Shaping a minibinder for archaeal Spt5

The target was Spt5, a transcription elongation factor, from a Hadesarchaea archaeon. The site was an exposed β-strand edge and the helices and loops around it.

Target sequence: MEEGRKKKPFLFALKTTVGQEVPTAALIMTRVRKLKLPVSAVLVPPGLRGYVFVEALGETEAEGRTVAEKAKGGIKHSRELLRTPLPLSEIENFLTPRSPVAGMEVGDIVDIVAGPFKGERARITRVDGEKEEVTVELLEATVPIPLTLSASWIKIAQKKAE

The starting design was a 66-residue minibinder: QPPPEFIIFLPDEDSDDEDTFLVVIIEGNKVRIFEYNDEDGEFIQIGSGRYRLRDDDGRIRVERRR

Here is the predicted structure of the unmutated complex.
């Protein structure tokens, strides 16, 4: 008969010396590996100075916190672990990869900044967020030629007219 | 001034070497995956990839692109 209790992830905010977030996170992970602690991730989100997040596994919040406390122990720029775990939803926007097509719409005018059509202006006729591609038509061509380009090869020059 | 990247440190469950872990750097539309060995002090890029926000157990995971 198999009796298992499933450990859950708890995300704790750890205060650090400002500017030391990345080195502190690396030292935490080194300690986690050497002590074989059940920490599944250490996160350094953009735009939040003086904090890192420790994802600790436990059957309860108290167990998870004990794991996180052990992970930060003895590390120079590691300061106080905040009392309440954070729901992952509070940082989810930072975990979702940003699409290079975000903000691009059919009708926008773009400059082509890479490839054989570099220097040309075009109008977006289709956006494919999954492939990170856009289809454009060159504005100055005498024949409409659709081109499908990586979104990283273009920059918005003008938003569509309102 | 801190970098604008999202940086994620993960245990390297594929490695027996306890001094090794993964570092994932997310810069807009780029995801780079590095292996770090604490004894060498060096980062070696091992690929690019996709990350999953959570697996079925709610843990943050990275799924490498093959």
């Amino acid at each position: 008969m198999e009796e298992g209790r499933k450990k859950k992830p708890f995300l704790f905010a750890l205060k650090t010396t400002v500017g030391q977030e990345v080195p502190t996170a690396a030292l935490i992970m080194t300690r986690v590996r050497k002590l074989k602690l059940p920490v599944s991730a250490v996160l350094v989100p953009p735009g939040l100075r003086g904090y890192v997040f420790v994802e600790a596994l436990g059957e309860t919040e108290a167990e998870g916190r004990t794991v996180a406390e052990k992970a930060k122990g003895g590390i120079k720029h590691s300061r106080e672990l905040l009392r309440t775990p954070l729901p992952l939803s509070e940082i989810e926007n930072f975990l979702t990869p940003r699409s290079p097509v975000a903000g691009m719409e059919v009708g926008d005018i773009v400059d082509i900044v890479a490839g054989p059509f570099k220097g040309e202006r075009a109008r977006i006729t289709r956006v494919d967020g999954e492939k990170e591609e856009v289809t454009v038509e060159l504005l100055e061509a005498t024949v409409p030629i659709p081109l499908t380009l990586s979104a990283s090869w273009i920059k918005i020059a003008q938003k569509k007219a309102e | 001034q801190p970098p604008p990247e999202f940086i994620i440190f993960l245990p390297d469950e594929d490695s027996d070497d306890e001094d090794t872990f993964l570092v994932v750097i997310i810069e807009g539309n780029k995801v780079r995956i590095f292996e770090y060995n604490d004894e060498d002090g060096e980062f070696i890029q091992i690929g690019s990839g996709r990350y999953r926000l959570r697996d079925d157990d709610g843990r943050i995971r990275v799924e490498r692109r093959r």

Every structure here was predicted, and every verdict on binding was calculated from those models rather than measured.

The binder's first strand paired with target V42 and V44. On one side lay a target helix carrying A26, M29 and R33, and on the other lay target L43, F94 and L95. A script chose the edits, and each candidate was compared with the working design, the best one so far. Edits always refer to the binder.

1. The first candidate combined L10E and D17S. L10 had rested against target A41, and D17's backbone had hydrogen-bonded to target R33. Predicted binding was far weaker, and no reliable pose emerged. A charge beside the paired strands may have been costly, though D17S could have contributed.

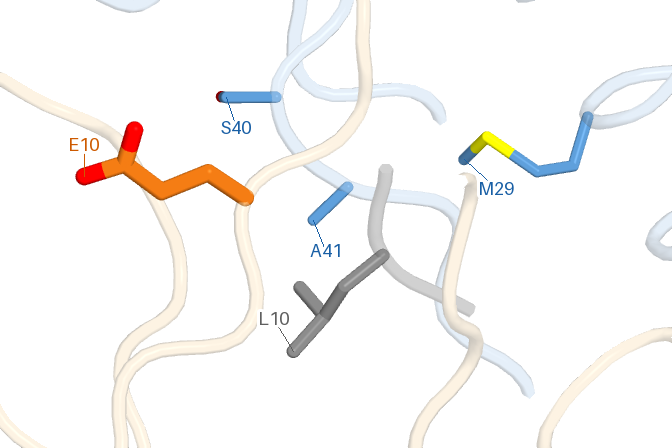
L10E overlaid on the earlier pose near target M29, S40 and A41, with the old side chain gray, the new one orange and target residues blue. The close-ups each come from a single predicted structure, whose polar contacts are dashed; the text counts only contacts that most of the models share.

2. L10E appeared again with Q1F, P2E and I8L. Binder I8 had touched target L43, while Q1 and P2 had no lasting contacts. Computed binding dropped sharply, again without a dependable pose. The shared glutamate was the natural suspect, although it was never tested alone.

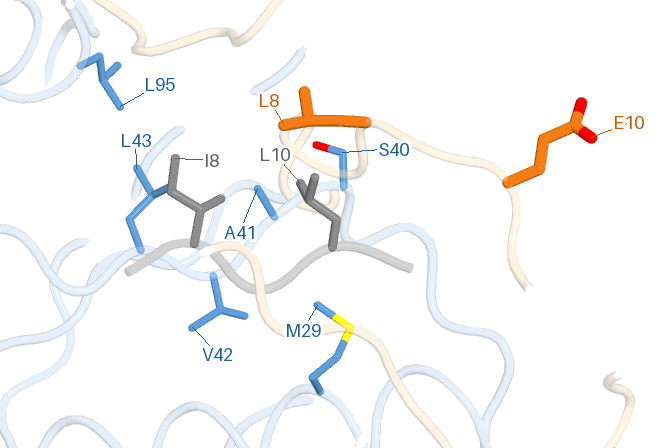
L10E and I8L overlaid on the earlier pose near target A41, L43 and L95.

3. P11M and E18T changed a loop where P11 had met target M29 and S40, and E18 had formed a salt bridge with target K36. Predicted binding was essentially unchanged, so the starting design stayed. M11 reached target V32 and R33 and used the backbone NH that proline lacks to bond with target S40. Losses, including the K36 bridge, may have offset these gains.

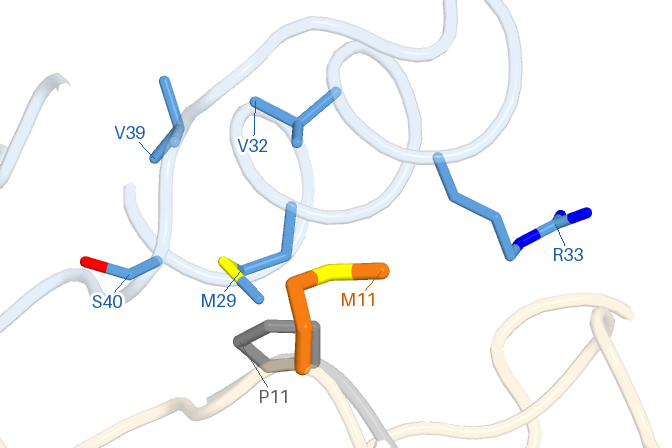
P11M beside target M29, V32, R33 and S40.

4. Next came F6Y, E18D, F21V and R59M. F6 had nestled among target L43 to P46, F94 and L95, and F21 had covered target A26, M29 and T30. E18 had bridged to target K36, and R59 had touched target S40 and L57. Computed binding went down. D18 and M59 kept their partners, but Y6 lost target L43, V44 and L95, and V21 reached only M29. Reduced nonpolar contact was a plausible cause.

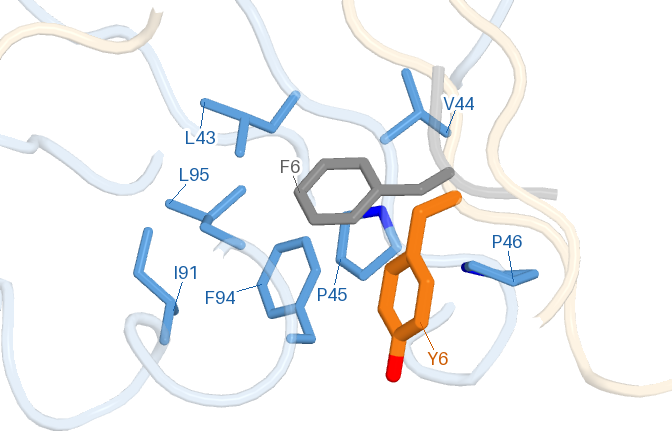
F6Y among target L43, P45, P46, F94 and L95.

5. This candidate carried D19Y, F21M, Y51H and L53R. Besides F21's helix contacts, the edits involved D19's salt bridge to target K34, Y51's hydrogen bond to the backbone of target L95, and L53's contacts with target E92 and L95. Predicted binding was reduced. Y19 found target T30 and K34, but M21 lost A26, H51 lost the hydrogen bond and R53 had no stable partner. Any of these losses could have mattered.

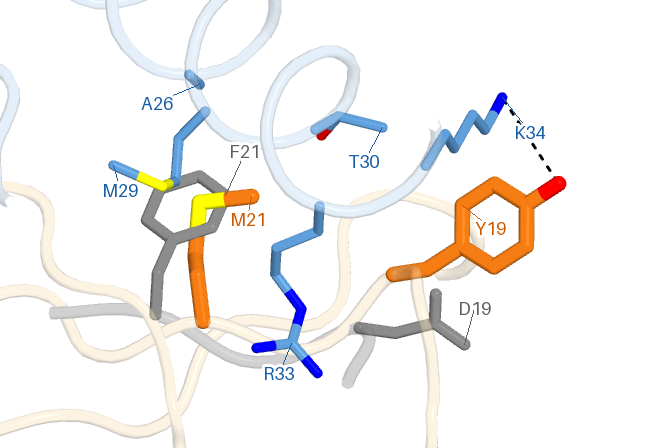
F21M and D19Y along target A26, M29, T30 and K34.

6. G28V was paired with Y51W. G28 had made no lasting contact, while Y51 had lain along target L95 to P97. Predicted binding was weaker. V28 merely grazed target R98, and W51 still touched L95 and P97 but lacked the hydrogen bond. Extra ring area apparently could not replace tyrosine's hydroxyl, though losing a flexible glycine may also have hurt.

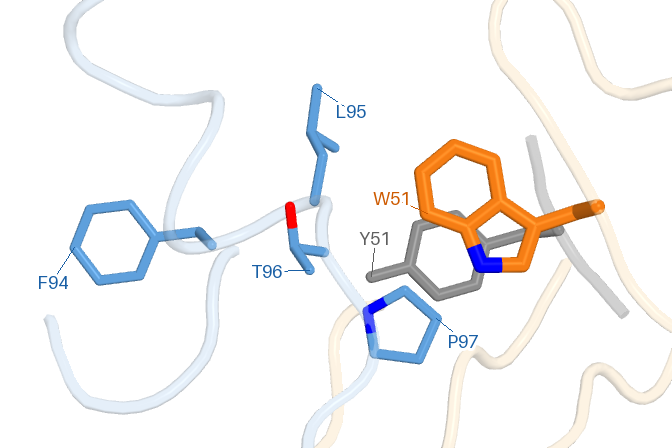
Y51W next to target L95, T96 and P97.

7. P2L, D12E, N29M and I60D came together. P2 had no regular partner, D12 had brushed target R33, and N29 had brushed target R98 and E132. I60 had sat against target A41, L43, E55 and L95. Computed binding fell steeply, leaving no trustworthy pose. Aspartate probably suited this greasy patch poorly, especially beside the negative E55.

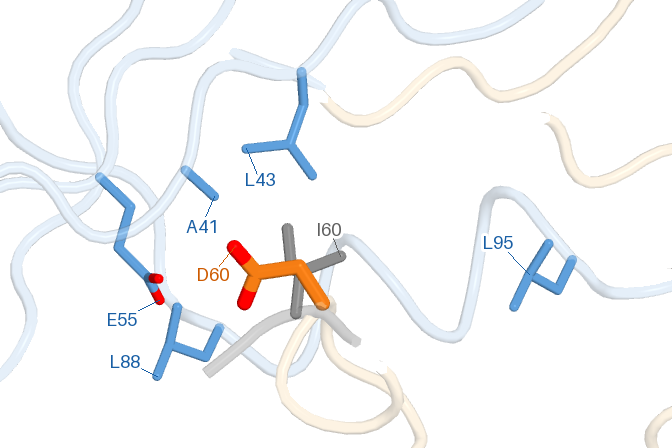
I60D near target A41, L43, E55 and L95.

8. F6T and N29S replaced the broadly contacting phenylalanine and the asparagine that skimmed target R98 and E132. Predicted binding improved, and this became the working design. T6 hydrogen-bonded to the backbone of target F94. S29 paired its backbone with target R98, touched S99 and hydrogen-bonded to E132, while binder I26 gained target L95 and P97. Smaller side chains may have let this flank settle closer, but neither edit could be credited separately.

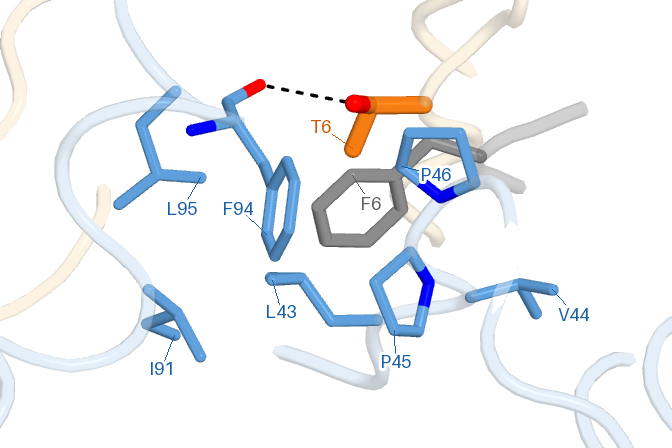
F6T near target L43, P46, F94 and L95.

9. I7T, I8M, F9L and L10F rewrote the first strand. I7 and F9 had paired with target V44 and V42, with F9's ring against target A25, A26 and M29. I8 had touched target L43, and L10 had only skimmed M29, S40 and A41. Predicted binding was much weaker, with no credible pose. Changing so many neighboring side chains probably spoiled the strand's fit.

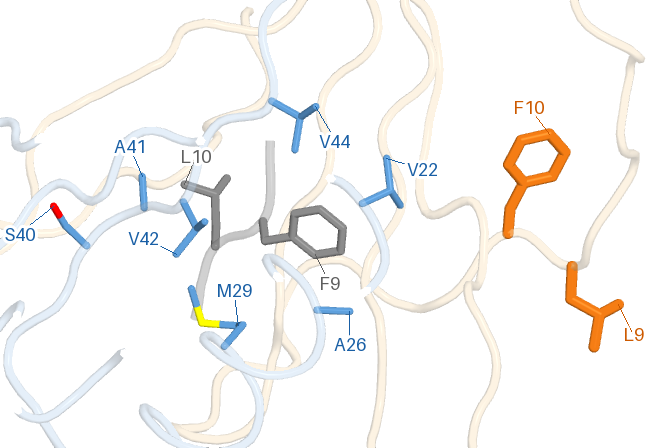
F9L and L10F overlaid on the earlier pose near target A26, M29, A41 and V42.

10. The edits were L10R, P11R, F21M and V31I. L10 had lightly met target A41, P11 had touched target M29 and S40, F21 target A26 and M29, and V31 target P97. Computed binding declined. R10 contacted A41 and I31 kept P97, but R11 made only glancing contacts and M21 again lost A26. Binder S15, D17 and D19 also lost polar links to the helix, suggesting a looser fit there.

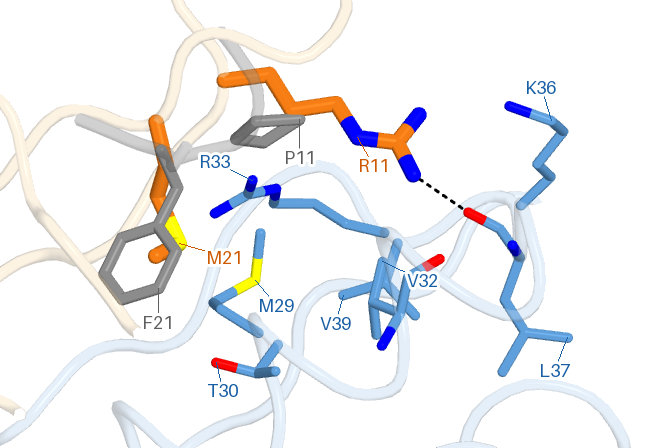
P11R and F21M near target M29, R33, L37 and V39.

11. S15T, F21L, V31R and R59K followed. S15's backbone had bonded to target R33, F21 had covered target A26 and M29, V31 had met target P97, and R59 target S40. The result was weaker predicted binding. R31 and K59 kept their partners, with K59 adding target L57, but T15 lost contact and L21 missed A26. Every replacement for F21 had lost A26, hinting that the ring's reach mattered.

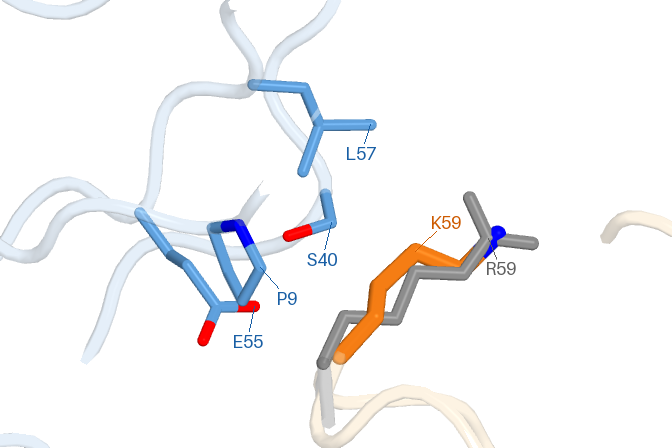
R59K beside target S40, E55 and L57.

12. E18P and E63I changed a glutamate that grazed target R33, K34 and K36, and another with no lasting contact. Computed binding held about level, and neither edit was kept. P18 lay against R33 and K34, I63 stayed uninvolved, and binder P4 lost target P46. The exchange seemed to bring little net benefit.

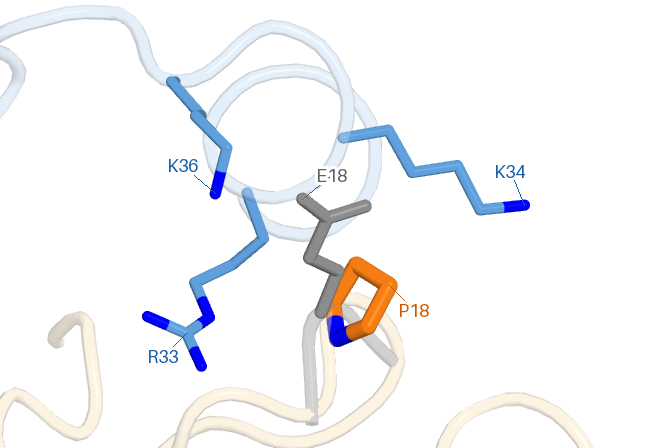
E18P beside target R33, K34 and K36.

13. E18P returned alongside D19N, D38N and L53F. D19 had bridged to target K34, D38 had touched target T30, and L53 had touched target L95. Predicted binding was stronger, and all four edits entered the working design. P18 sat as in the previous candidate, N19 gave up the salt bridge, N38 hydrogen-bonded to T30, and F53 spread across target L88, E92 and L95. Since E18P had shown no benefit earlier, the larger ring and new hydrogen bond were likelier contributors.

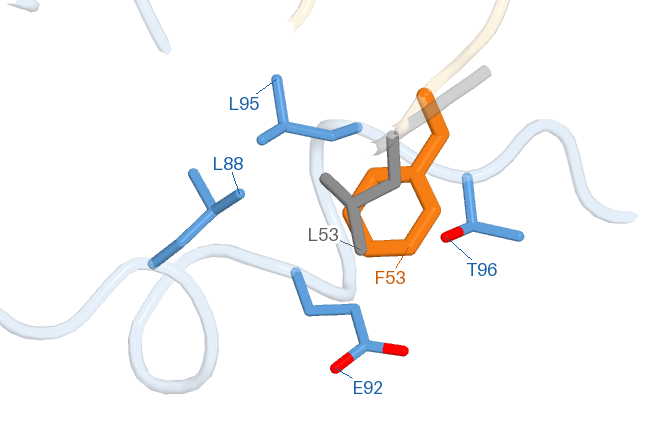
L53F against target L88, E92 and L95.

14. This candidate introduced P4L, I7V, S29A and D57A. P4 had touched target P46, I7 had paired with target V44, S29 had engaged target R98, S99 and E132, and D57 had bridged to target K6. Predicted binding barely moved, so the working design stood. V7 and A29 kept their backbone pairing, while L4 and A57 made only faint contacts. The lost E132 bond and K6 bridge appeared dispensable in this combination.

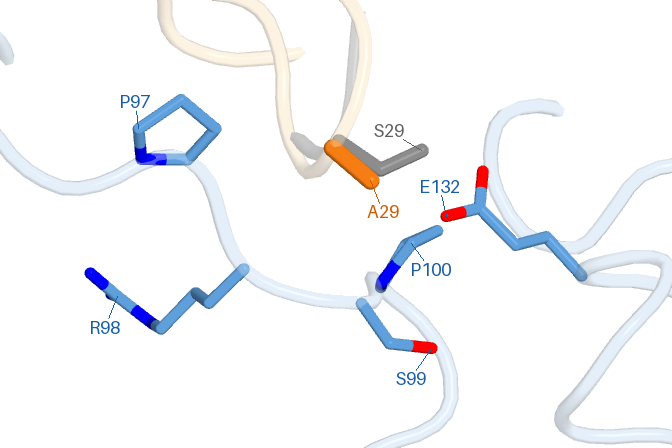
S29A near target R98, S99 and E132.

15. P4N, E5Q, I7W and D57E revisited P4's contact with target P46, I7's pairing with target V44 and D57's bridge to target K6. E5 had only brushed target V44 to P46. Computed binding went up, and all four edits were carried forward. W7 kept the pairing and reached target V22, and N4 met target S152, while Q5 and E57 stayed marginal. Binder Q1 gained target V44 and N38 gained target A26. Tryptophan may have helped by covering more nonpolar surface.

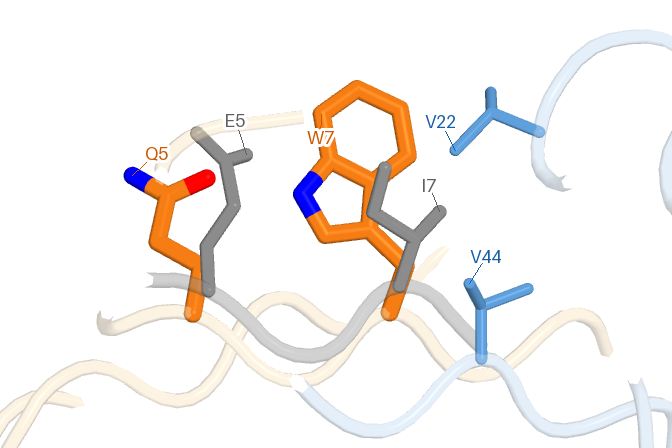
I7W and E5Q near target V22 and V44.

16. Q5E, T20I, D40T and R50S came next. Q5 had skimmed target V44 to P46, T20's backbone had bonded to target R33, and D40 and R50 had no regular partners. Predicted binding was about the same, and the edits were dropped. Contacts at these positions persisted, as expected if their side chains contributed little. This also argued against E5Q driving the previous gain.

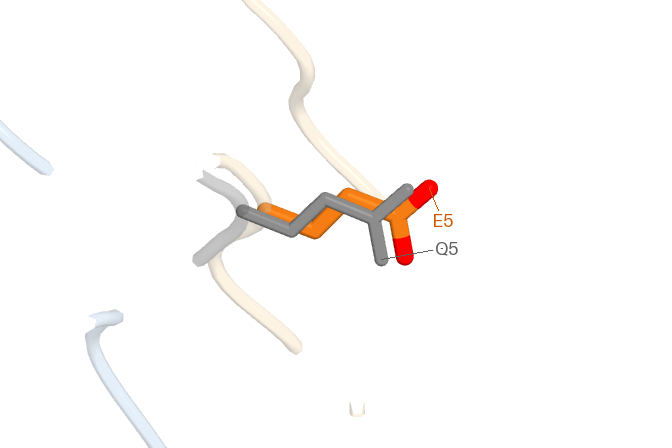
Q5E, with no target residue close enough to be drawn.

17. W7I was tried with S15D, K30R and N38L. W7 had touched target V22, S15's backbone had bonded to target R33, K30 had grazed target K131 and E132, and N38 had engaged target A26 and T30. Computed binding went down. I7 still touched V22, D15 kept its bond and R30 remained peripheral. L38 lost A26 and could not hydrogen-bond to T30, which may have hurt, as may the smaller side chain at position 7.

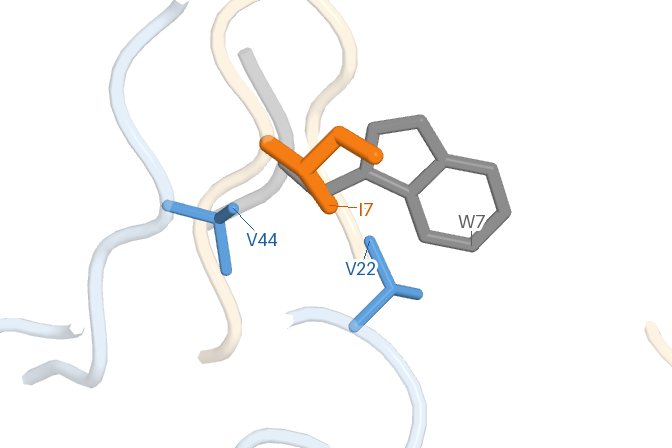
W7I beside target V22 and V44.

18. The edits were I8F, T20M, K30R and Y51L. I8 had rested on target L43 and L95, T20 had bonded to target R33, K30 had been marginal, and Y51 had bonded to target L95 and touched P97. Predicted binding was greatly reduced. F8 and M20 kept their partners, R30 had none, and L51 lost the hydrogen bond and P97. Binder I60 also lost target L43, so a bulky F8 may have crowded the center, compounding the loss of tyrosine.

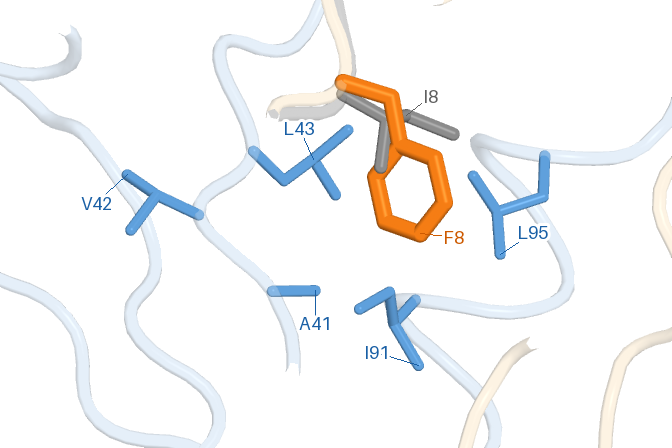
I8F near target L43, I91 and L95.

19. W7I was paired with D56P, replacing the tryptophan against target V22 and an aspartate with no lasting contact. Predicted binding was weaker. I7 kept its backbone pairing but lost V22, while binder Q1 lost target V44 and N38 lost target A26. Both reversions thus pointed to tryptophan's value, although P56, which touched nothing on the target, might have altered its own loop.

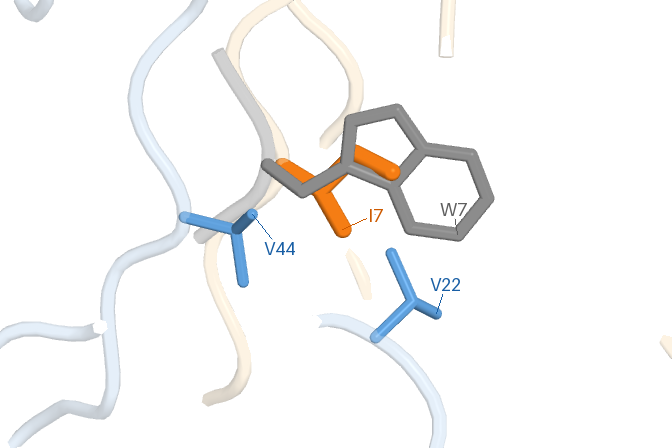
W7I near target V22 and V44.

Candidate 15 was the best overall, with a confidently modelled interface and far stronger predicted binding than the start. It carried P4N, E5Q, F6T, I7W, E18P, D19N, N29S, D38N, L53F and D57E.

Final sequence: QPPNQTWIFLPDEDSDDPNTFLVVIIEGSKVRIFEYNNEDGEFIQIGSGRYRFRDDEGRIRVERRR

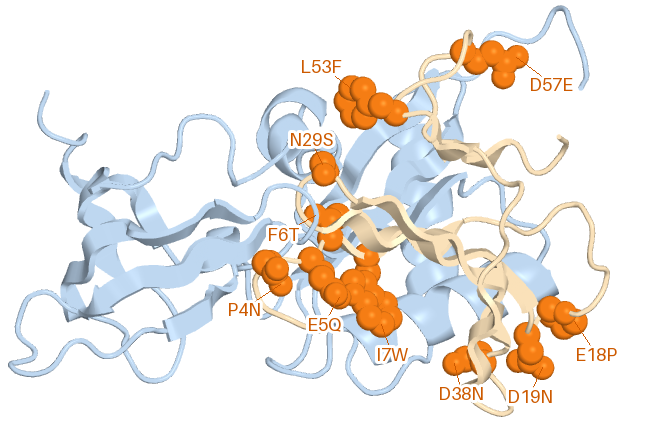
The final complex, with the target pale blue, the binder pale orange and side chains that differ from the start shown as orange spheres.

The predictions favored a binder strand paired with target V42 and V44 and lined with nonpolar side chains: a large W7 toward target V22, a compact I8 on L43 and L95, F9 against the helix, and L10 over A41. Along that helix, they favored the binder's F21 ring across target A26 and M29, a polar N38 at target T30, and loop backbone bonds to target R33.

On the other flank, the models preferred small residues at binder positions 6 and 29, near target F94 and R98. Around target L95 they favored Y51 with its hydroxyl, a broad F53 and an aliphatic I60.

Because edits came in groups, these preferences remain inferences. The predictions argued against charge at binder positions 10 and 60, an aromatic ring at 8, wholesale changes to the first strand, and replacing F21 or Y51. Peripheral salt bridges, by contrast, could often be given up with no evident cost to predicted binding.